Client: The target is a ricin B lectin domain-containing protein from Burkholderia.

Target sequence: MTAGLQAWDATGNLVFDATTRCGRVITLQRIAGGSGTFQDWRFTQGQPFACFHPDSVPWGGPNVYPNISYSGDTISFSYPAGNAMPGYLMMGVY

Starting minibinder: GKKKIVKAELFVMKDGKERRYELGLSEMAENYRKEKKGKVSNEEIKSFIVKSWVEFLEKKGYSEELIMQISNMLIELVDLFLKNN

The predicted pose of the binder on its target:
Amino acid sequence: MTAGLQAWDATGNLVFDATTRCGRVITLQRIAGGSGTFQDWRFTQGQPFACFHPDSVPWGGPNVYPNISYSGDTISFSYPAGNAMPGYLMMGVY
Amino acid sequence: GKKKIVKAELFVMKDGKERRYELGLSEMAENYRKEKKGKVSNEEIKSFIVKSWVEFLEKKGYSEELIMQISNMLIELVDLFLKNN
């Protein structure tokens, strides 16, 4: 089942376009700071995605969250400097 | 310049059939502001719009998983709408 949102400006240009897709979870990995990569040939089987699920409500000041990037068969994360929020990175294709 | 949104639609594909719903973002925002008779935050307006559409989709019988995905996309769209309009 697929759904999406589309929005247009006064000229008729599409200025927002988002869709849900039936996705497949390939791996779920623990991350807690720093940077890293996850290489899996299955990430080329569709459009790769990553969703970060943080562990808990932050303590002791502002927490930083991982930045995600995609290249080929590899999904990468990188936390900015700060109190890294630990959690699970759900990765797959859609 | 800013890209003002004048039309927005939700579409859902089920069993090979497409249904489209006009979102009415301007009307919903204006009606909410009127009802509150004062200054309301964009966060309040966003919450109202998203909650209203989530309830509508629940009444239509869509799954919780699909509604969650739609609500996440709707949050982004309403943020853009309120920023630009």

Consultant: All structures and binding outcomes here are computed, not measured.

Client: Round 1 makes binder mutations Glu9Tyr, Val12Leu, Met73His and Leu77Ile. Glu9 pairs its backbone with target Gln6, Val12 touches target Met1, and Met73 and Leu77 share target Leu5. What happens?

Consultant: The variant is predicted to bind worse, so the start remains our reference. No reliable complex emerges. Polar histidine and β-branched isoleucine may suit the helix's greasy contact poorly, but neither is tested alone.

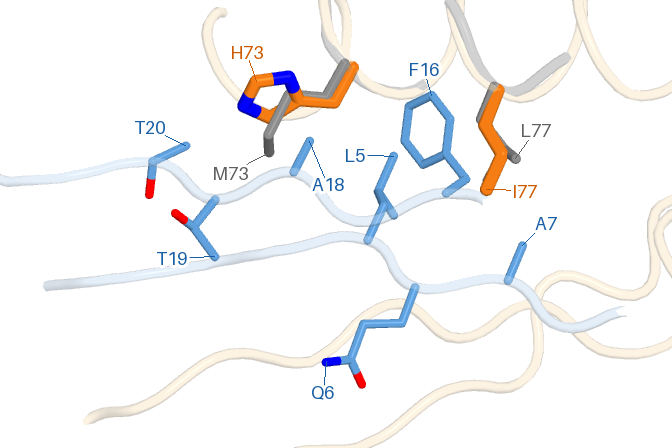
Met73His and Leu77Ile overlaid on the earlier pose near target Leu5 and Phe16, with old side chains gray, new ones orange and target residues blue. Only one of the repeated predictions is pictured each time, with dashes for its possible hydrogen bonds; the text goes by what most predictions agree on, which may be fewer bonds.

Client: Round 2 tries Ala8Ser and Asn72Met. Ala8 rests on target Ala7, while Asn72 has no consistent partner.

Consultant: This pair is predicted to bind better and becomes the reference. Ser8 keeps its contact, and Met72 reaches target Gly23, Arg24 and Val25. The binder's second helix also engages target Ala50, Tyr65 and Ile68. Methionine's long nonpolar chain plausibly helps extend the interface.

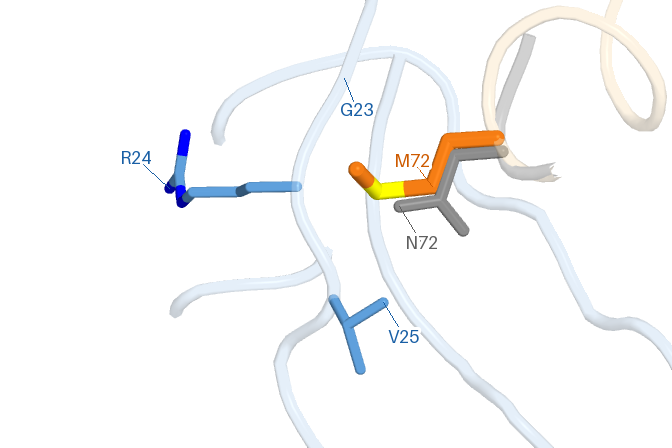
Asn72Met beside target Gly23, Arg24 and Val25, with the old binder overlaid on the new pose.

Client: What about Leu23Arg and Glu44Asp in round 3? Leu23 grazes target Leu5, and Glu44 lies against target Tyr65.

Consultant: They are predicted to bind worse. Arg23 finds no lasting partner, Asp44 shifts to target Pro58 and Asn63, and binder Glu43 and Lys46 lose their contacts. The shorter acid may seat the second helix less well.

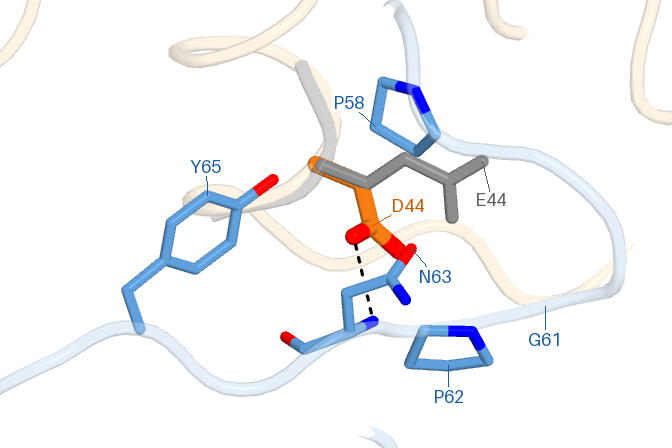
Glu44Asp near target Pro58, Asn63 and Tyr65, with the old binder overlaid on the new pose.

Client: Round 4 brings Glu9Asn and Ser47Asn. Glu9 contacts target Gln6 and Trp8; Ser47 hydrogen-bonds to target Phe52's backbone and touches Tyr65.

Consultant: The design is predicted to bind worse, and its placement is uncertain. Asparagine is a poor strand former and bulkier than serine, so either position could suffer.

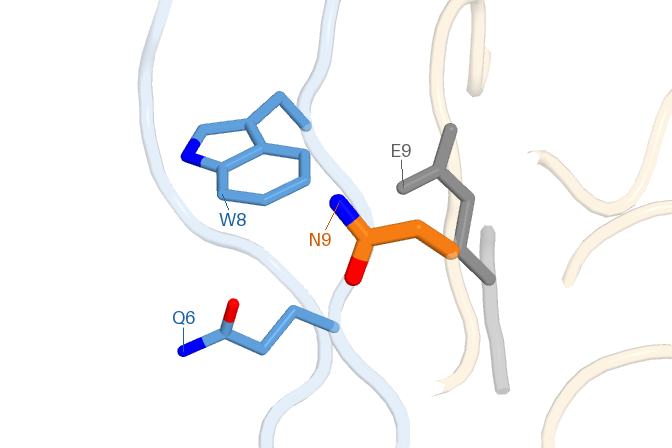
Glu9Asn beside target Gln6 and Trp8.

Client: Round 5 combines Lys3Asn, Glu9Lys, Val12Ile and Glu76Gln. Lys3 has no stable contact now, Glu9 is as before, Val12 meets target Met1, and Glu76 meets target Phe16 and Tyr94.

Consultant: Together they are predicted to bind better, and all four carry forward. Lys9 and Gln76 keep the same partners, Asn3 stays free, and Ile12 brushes target Thr2 and Ala3. Binder Tyr32 gains target Trp59. Removing two acids beside aromatic rings might help, though the contacts alone say little.

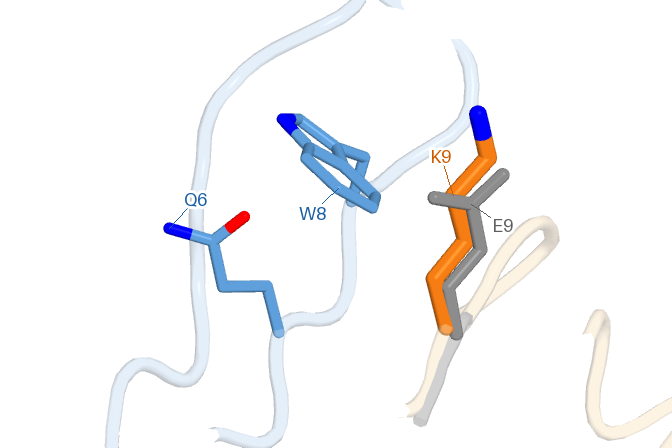
Glu9Lys next to target Gln6 and Trp8.

Client: Round 6 reverses two of those, with Lys9Glu and Gln76Glu. Lys9 lies on target Trp8, and Gln76 on target Phe16 and Tyr94.

Consultant: The reversal is predicted to bind worse, even though Glu76 adds a salt bridge to target Arg21. Binder Tyr32 and Phe48 both lose target Trp59. At least one of Lys9 and Gln76 therefore matters, perhaps because lysine suits a tryptophan face or a neutral amide suits the aromatic patch.

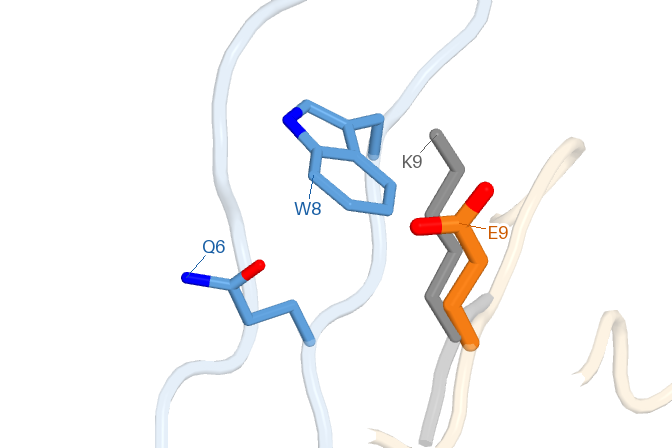
Lys9Glu next to target Gln6 and Trp8.

Client: Round 7 has Phe11Leu, Met13Leu, Glu44Phe and Gln76His. Phe11 and Met13 pair with the backbone of target Gly4 and Thr2. Glu44 touches target Tyr65, and Gln76 its two aromatics.

Consultant: This set is predicted to bind far worse, with no dependable pose. It disturbs the strand and two helices at once, so the cause is unclear.

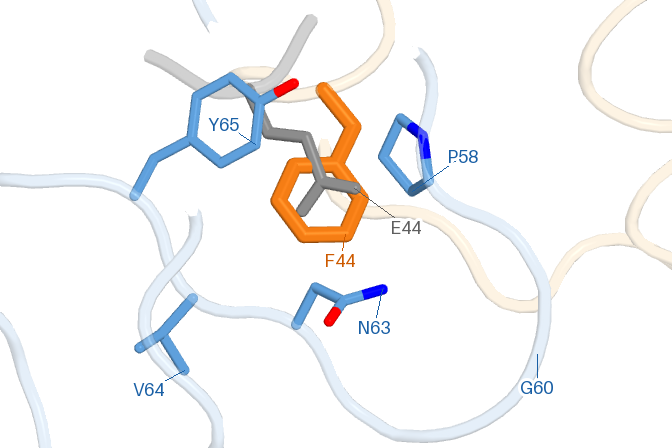
Glu44Phe near target Pro58, Asn63 and Tyr65.

Client: In round 8 come Ile12Val and Met73Tyr. Ile12 skims target Thr2 and Ala3; Met73 covers target Ala3 to Leu5 and Ala18 to Thr20.

Consultant: The result is predicted to bind better and replaces the reference. Val12 makes the same faint contacts. Tyr73 lies on target Leu5, Ala18 and Arg21 and hydrogen-bonds to that arginine's backbone. Tyrosine is the likelier contributor, offering both a ring for the nonpolar surface and a hydroxyl for its polar edge.

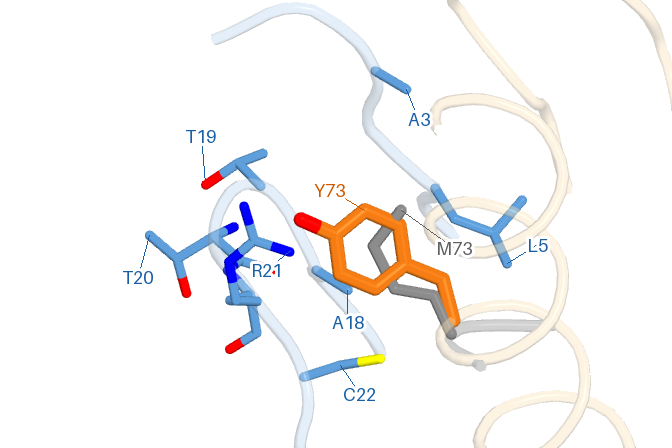
Met73Tyr among target Leu5, Ala18, Thr20 and Arg21.

Client: Round 9 tries Leu10Tyr, Ser47Ile, Val50Tyr and Leu74Met. Both leucines touch target Leu5, Ser47 bonds to target Phe52, and Val50 sits on target Cys51.

Consultant: That variant is predicted to bind far worse and cannot be placed with confidence. Three positions grow considerably and Ser47 loses its hydroxyl, so crowding or a lost hydrogen bond could be responsible.

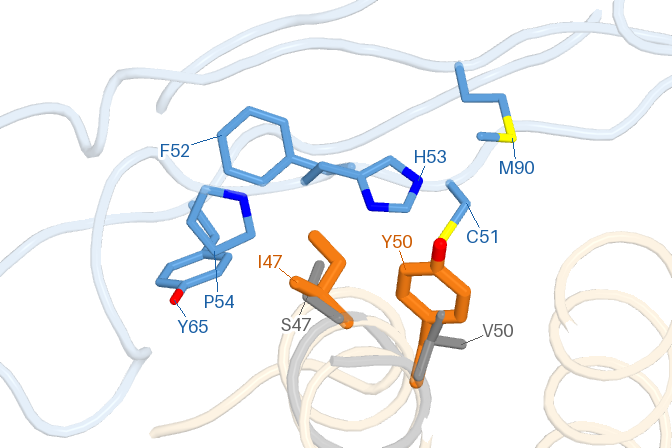
Ser47Ile and Val50Tyr overlaid on the earlier pose near target Cys51, Phe52 and Tyr65.

Client: How does round 10 fare, with Phe11Ile, Val12Ala, Leu66Phe and Tyr73Ser? Phe11 contacts target Gly4 and Gln6, Val12 and Leu66 are by target Thr2, and Tyr73 spans target Leu5, Ala18 and Arg21.

Consultant: It is predicted to bind worse. Ile11 keeps the strand pairing and Phe66 reaches target Met1 and Ala3, but Ala12 loses touch and Ser73 retains only target Leu5. Binder Met13 also unpairs from target Thr2. The smaller footprint at 73 and the frayed strand are both plausible costs.

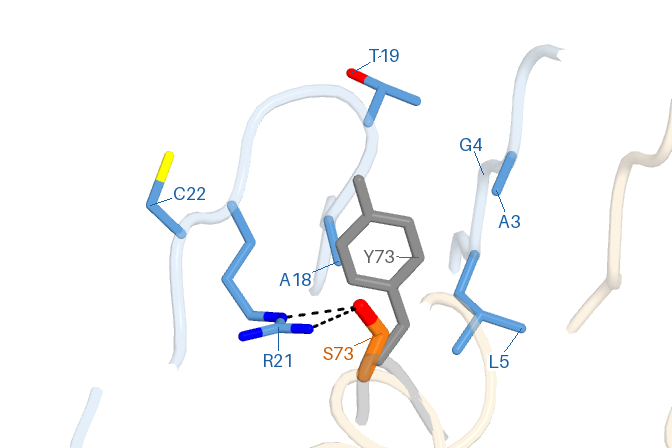
Tyr73Ser near target Leu5, Ala18 and Arg21.

Client: Round 11 pairs Ser8Ile with Gln69Glu. Ser8 touches target Ala7, and Gln69 hydrogen-bonds to target Thr2.

Consultant: The pair is predicted to bind better, giving a new reference. Glu69 keeps the bond, while Ile8 only grazes target Leu5, Gln6 and Ala7. Binder Ile5 moves from target Ala7 to Val15, and binder Lys51 gains a hydrogen bond to target Pro54's backbone. Isoleucine favors strands, so it may help by steadying the paired backbone.

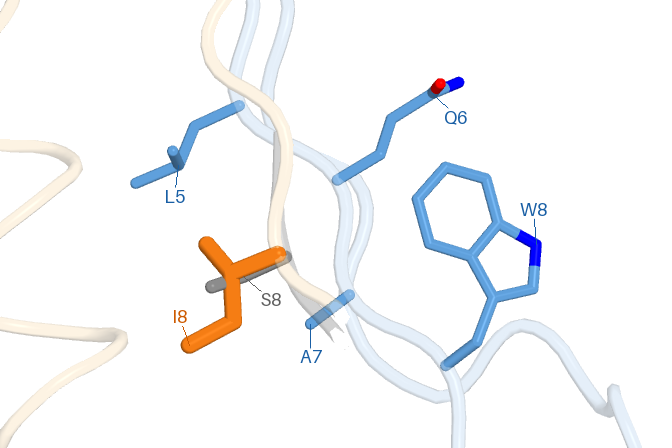
Ser8Ile alongside target Leu5, Gln6 and Ala7.

Client: Round 12 makes Lys4Pro and Glu69Gln. Lys4 lightly contacts target Trp8, Asp9 and Ala10, and Glu69 bonds to target Thr2.

Consultant: This one is predicted to bind worse. Gln69 holds the bond and Pro4 gains a backbone bond to target Ala10, but binder Val6 leaves target Asp9 and binder Lys51 loses its hydrogen bond. Proline may distort the strand's entrance, or the charge at 69 may matter.

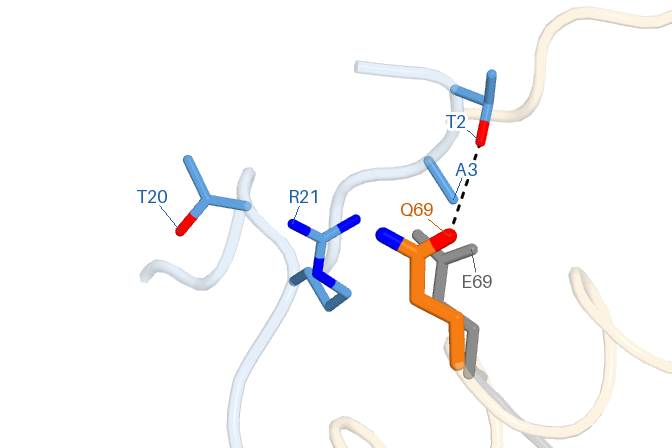
Glu69Gln near target Thr2, Thr20 and Arg21.

Client: And Glu44Val with Ile75Leu in round 13? Glu44 leans on target Tyr65, and Ile75 on target Phe49 and Cys51.

Consultant: They are predicted to bind far worse, leaving no trustworthy complex. Valine is a weak helix former, and leucine changes the shape of a nonpolar contact. Every replacement of Glu44 so far accompanies a setback, though always alongside other mutations.

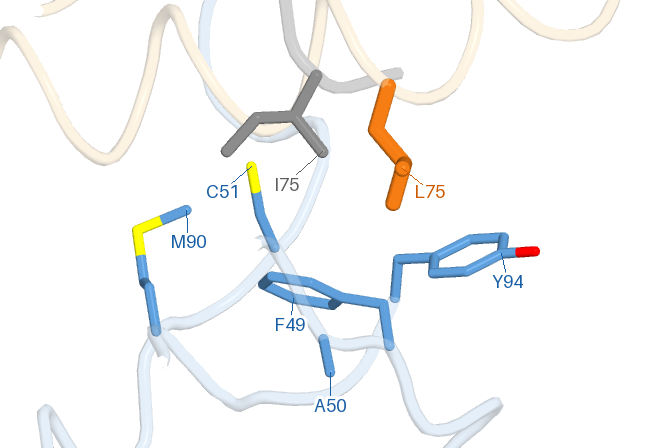
Ile75Leu near target Phe49, Cys51 and Met90.

Client: Round 14 tests Ile8Ser and Glu43Ala. Ile8 brushes target Leu5 to Ala7, and Glu43 rests against target Ile68.

Consultant: The design is predicted to bind far worse, again without a settled pose. Earlier references tolerate Ser8, which casts suspicion on Glu43Ala: alanine may be too short to reach the target.

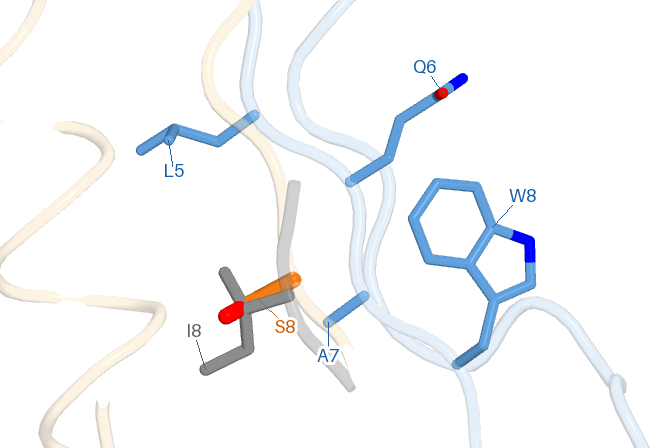
Ile8Ser beside target Leu5, Gln6 and Ala7.

Client: Round 15 takes Ile8Ser with Tyr32Met. Ile8 has those same light contacts, and Tyr32 just reaches target Tyr65.

Consultant: It is predicted to bind worse. Met32 has no steady partner, Ser8 returns to target Ala7, and binder Ile5 slips from target Val15 back to Ala7. That fits a benefit from Ile8, and the milder loss suggests Glu43Ala adds to the damage in round 14.

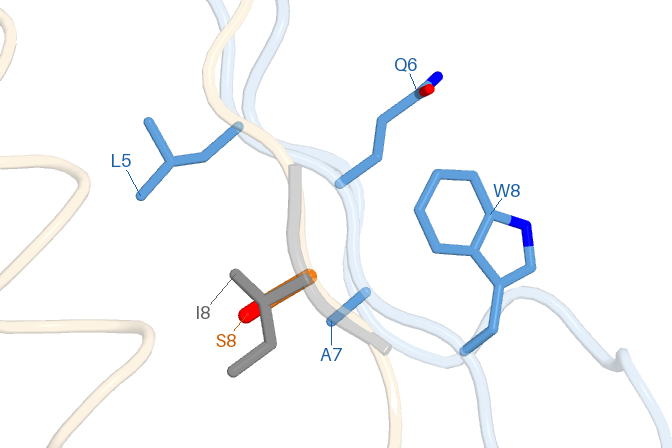
Ile8Ser along the target strand from Leu5 to Trp8.

Client: Round 16 combines Ile5Leu, Glu35Val, Lys46Glu and Leu80Asn. Ile5 touches target Val15, Glu35 skims target Trp59 and Gly60, Lys46 holds target Ala50's backbone and Cys51, and Leu80 covers target Phe16.

Consultant: These are predicted to bind far worse. Leu5 in the binder bonds to target Ala10's backbone, but binder Val6 unpairs from target Trp8. Val35 stays marginal, Glu46 disengages, and Asn80 hardly reaches target Phe16. Glutamate cannot replace lysine as a donor to a backbone carbonyl, and asparagine covers a ring poorly, so several losses probably add up.

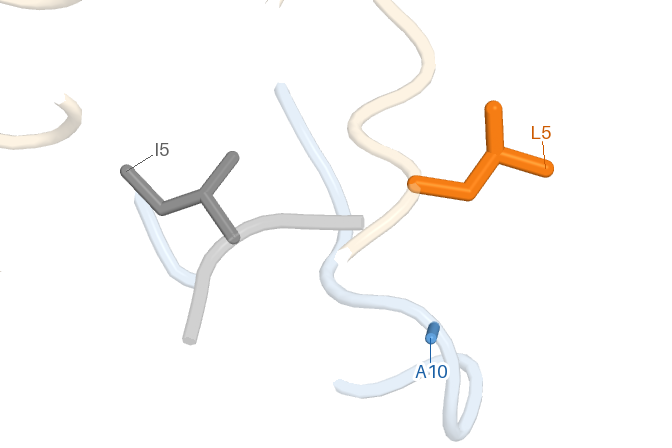
Ile5Leu by target Ala10, with the old binder overlaid on the new pose.

Client: Which design comes out on top?

Consultant: The round 11 design, which is predicted to bind far better than the start, with a confidently modelled interface. It carries Lys3Asn, Ala8Ile, Glu9Lys, Gln69Glu, Asn72Met, Met73Tyr and Glu76Gln.

Final sequence: GKNKIVKIKLFVMKDGKERRYELGLSEMAENYRKEKKGKVSNEEIKSFIVKSWVEFLEKKGYSEELIMEISMYLIQLVDLFLKNN

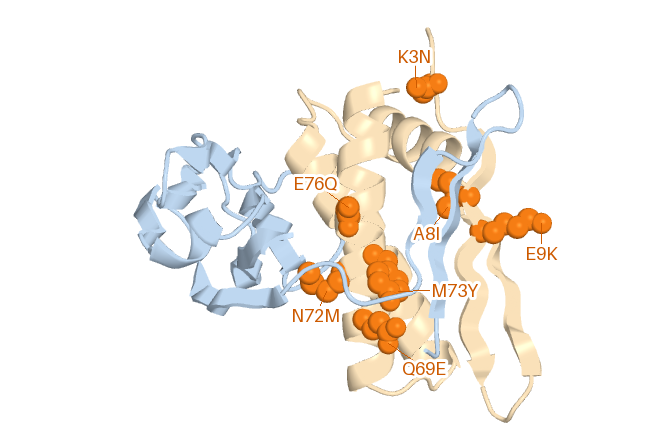
The whole final complex, with the target pale blue, the binder pale orange and side chains that differ from the start as orange spheres.

Client: So what does this target want from a binder?

Consultant: The predictions favor three contact regions, though mutations always come in groups, so individual preferences are inferred. First, binder residues 6 to 13 form a strand paired with target Thr2 to Trp8, preferably with strand-forming Ile8 and with Lys9 against the tryptophan.

Second, the third helix supplies nonpolar cover. Binder Leu74, Leu77 and Leu80, with Leu10 from the strand, cover target Leu5 and Phe16, while binder Met72 and Ile75 meet target Phe49. Position 73 suits tyrosine, whose hydrogen bond ends up at target Thr20's backbone. Neutral Gln76 lies by the target's aromatics, and Glu69 bonds to target Thr2.

Third, the second helix needs reach from Glu43 and Glu44 toward target Ile68 and Tyr65. Lys46, small Ser47 and Lys51 hydrogen-bond to the backbone of target Ala50, Phe52 and Pro54.

The predictions argue against shortening those glutamates, enlarging positions 47 and 50, reversing the charge at 46, putting small polar residues at 73 or 80, and fraying either end of the strand.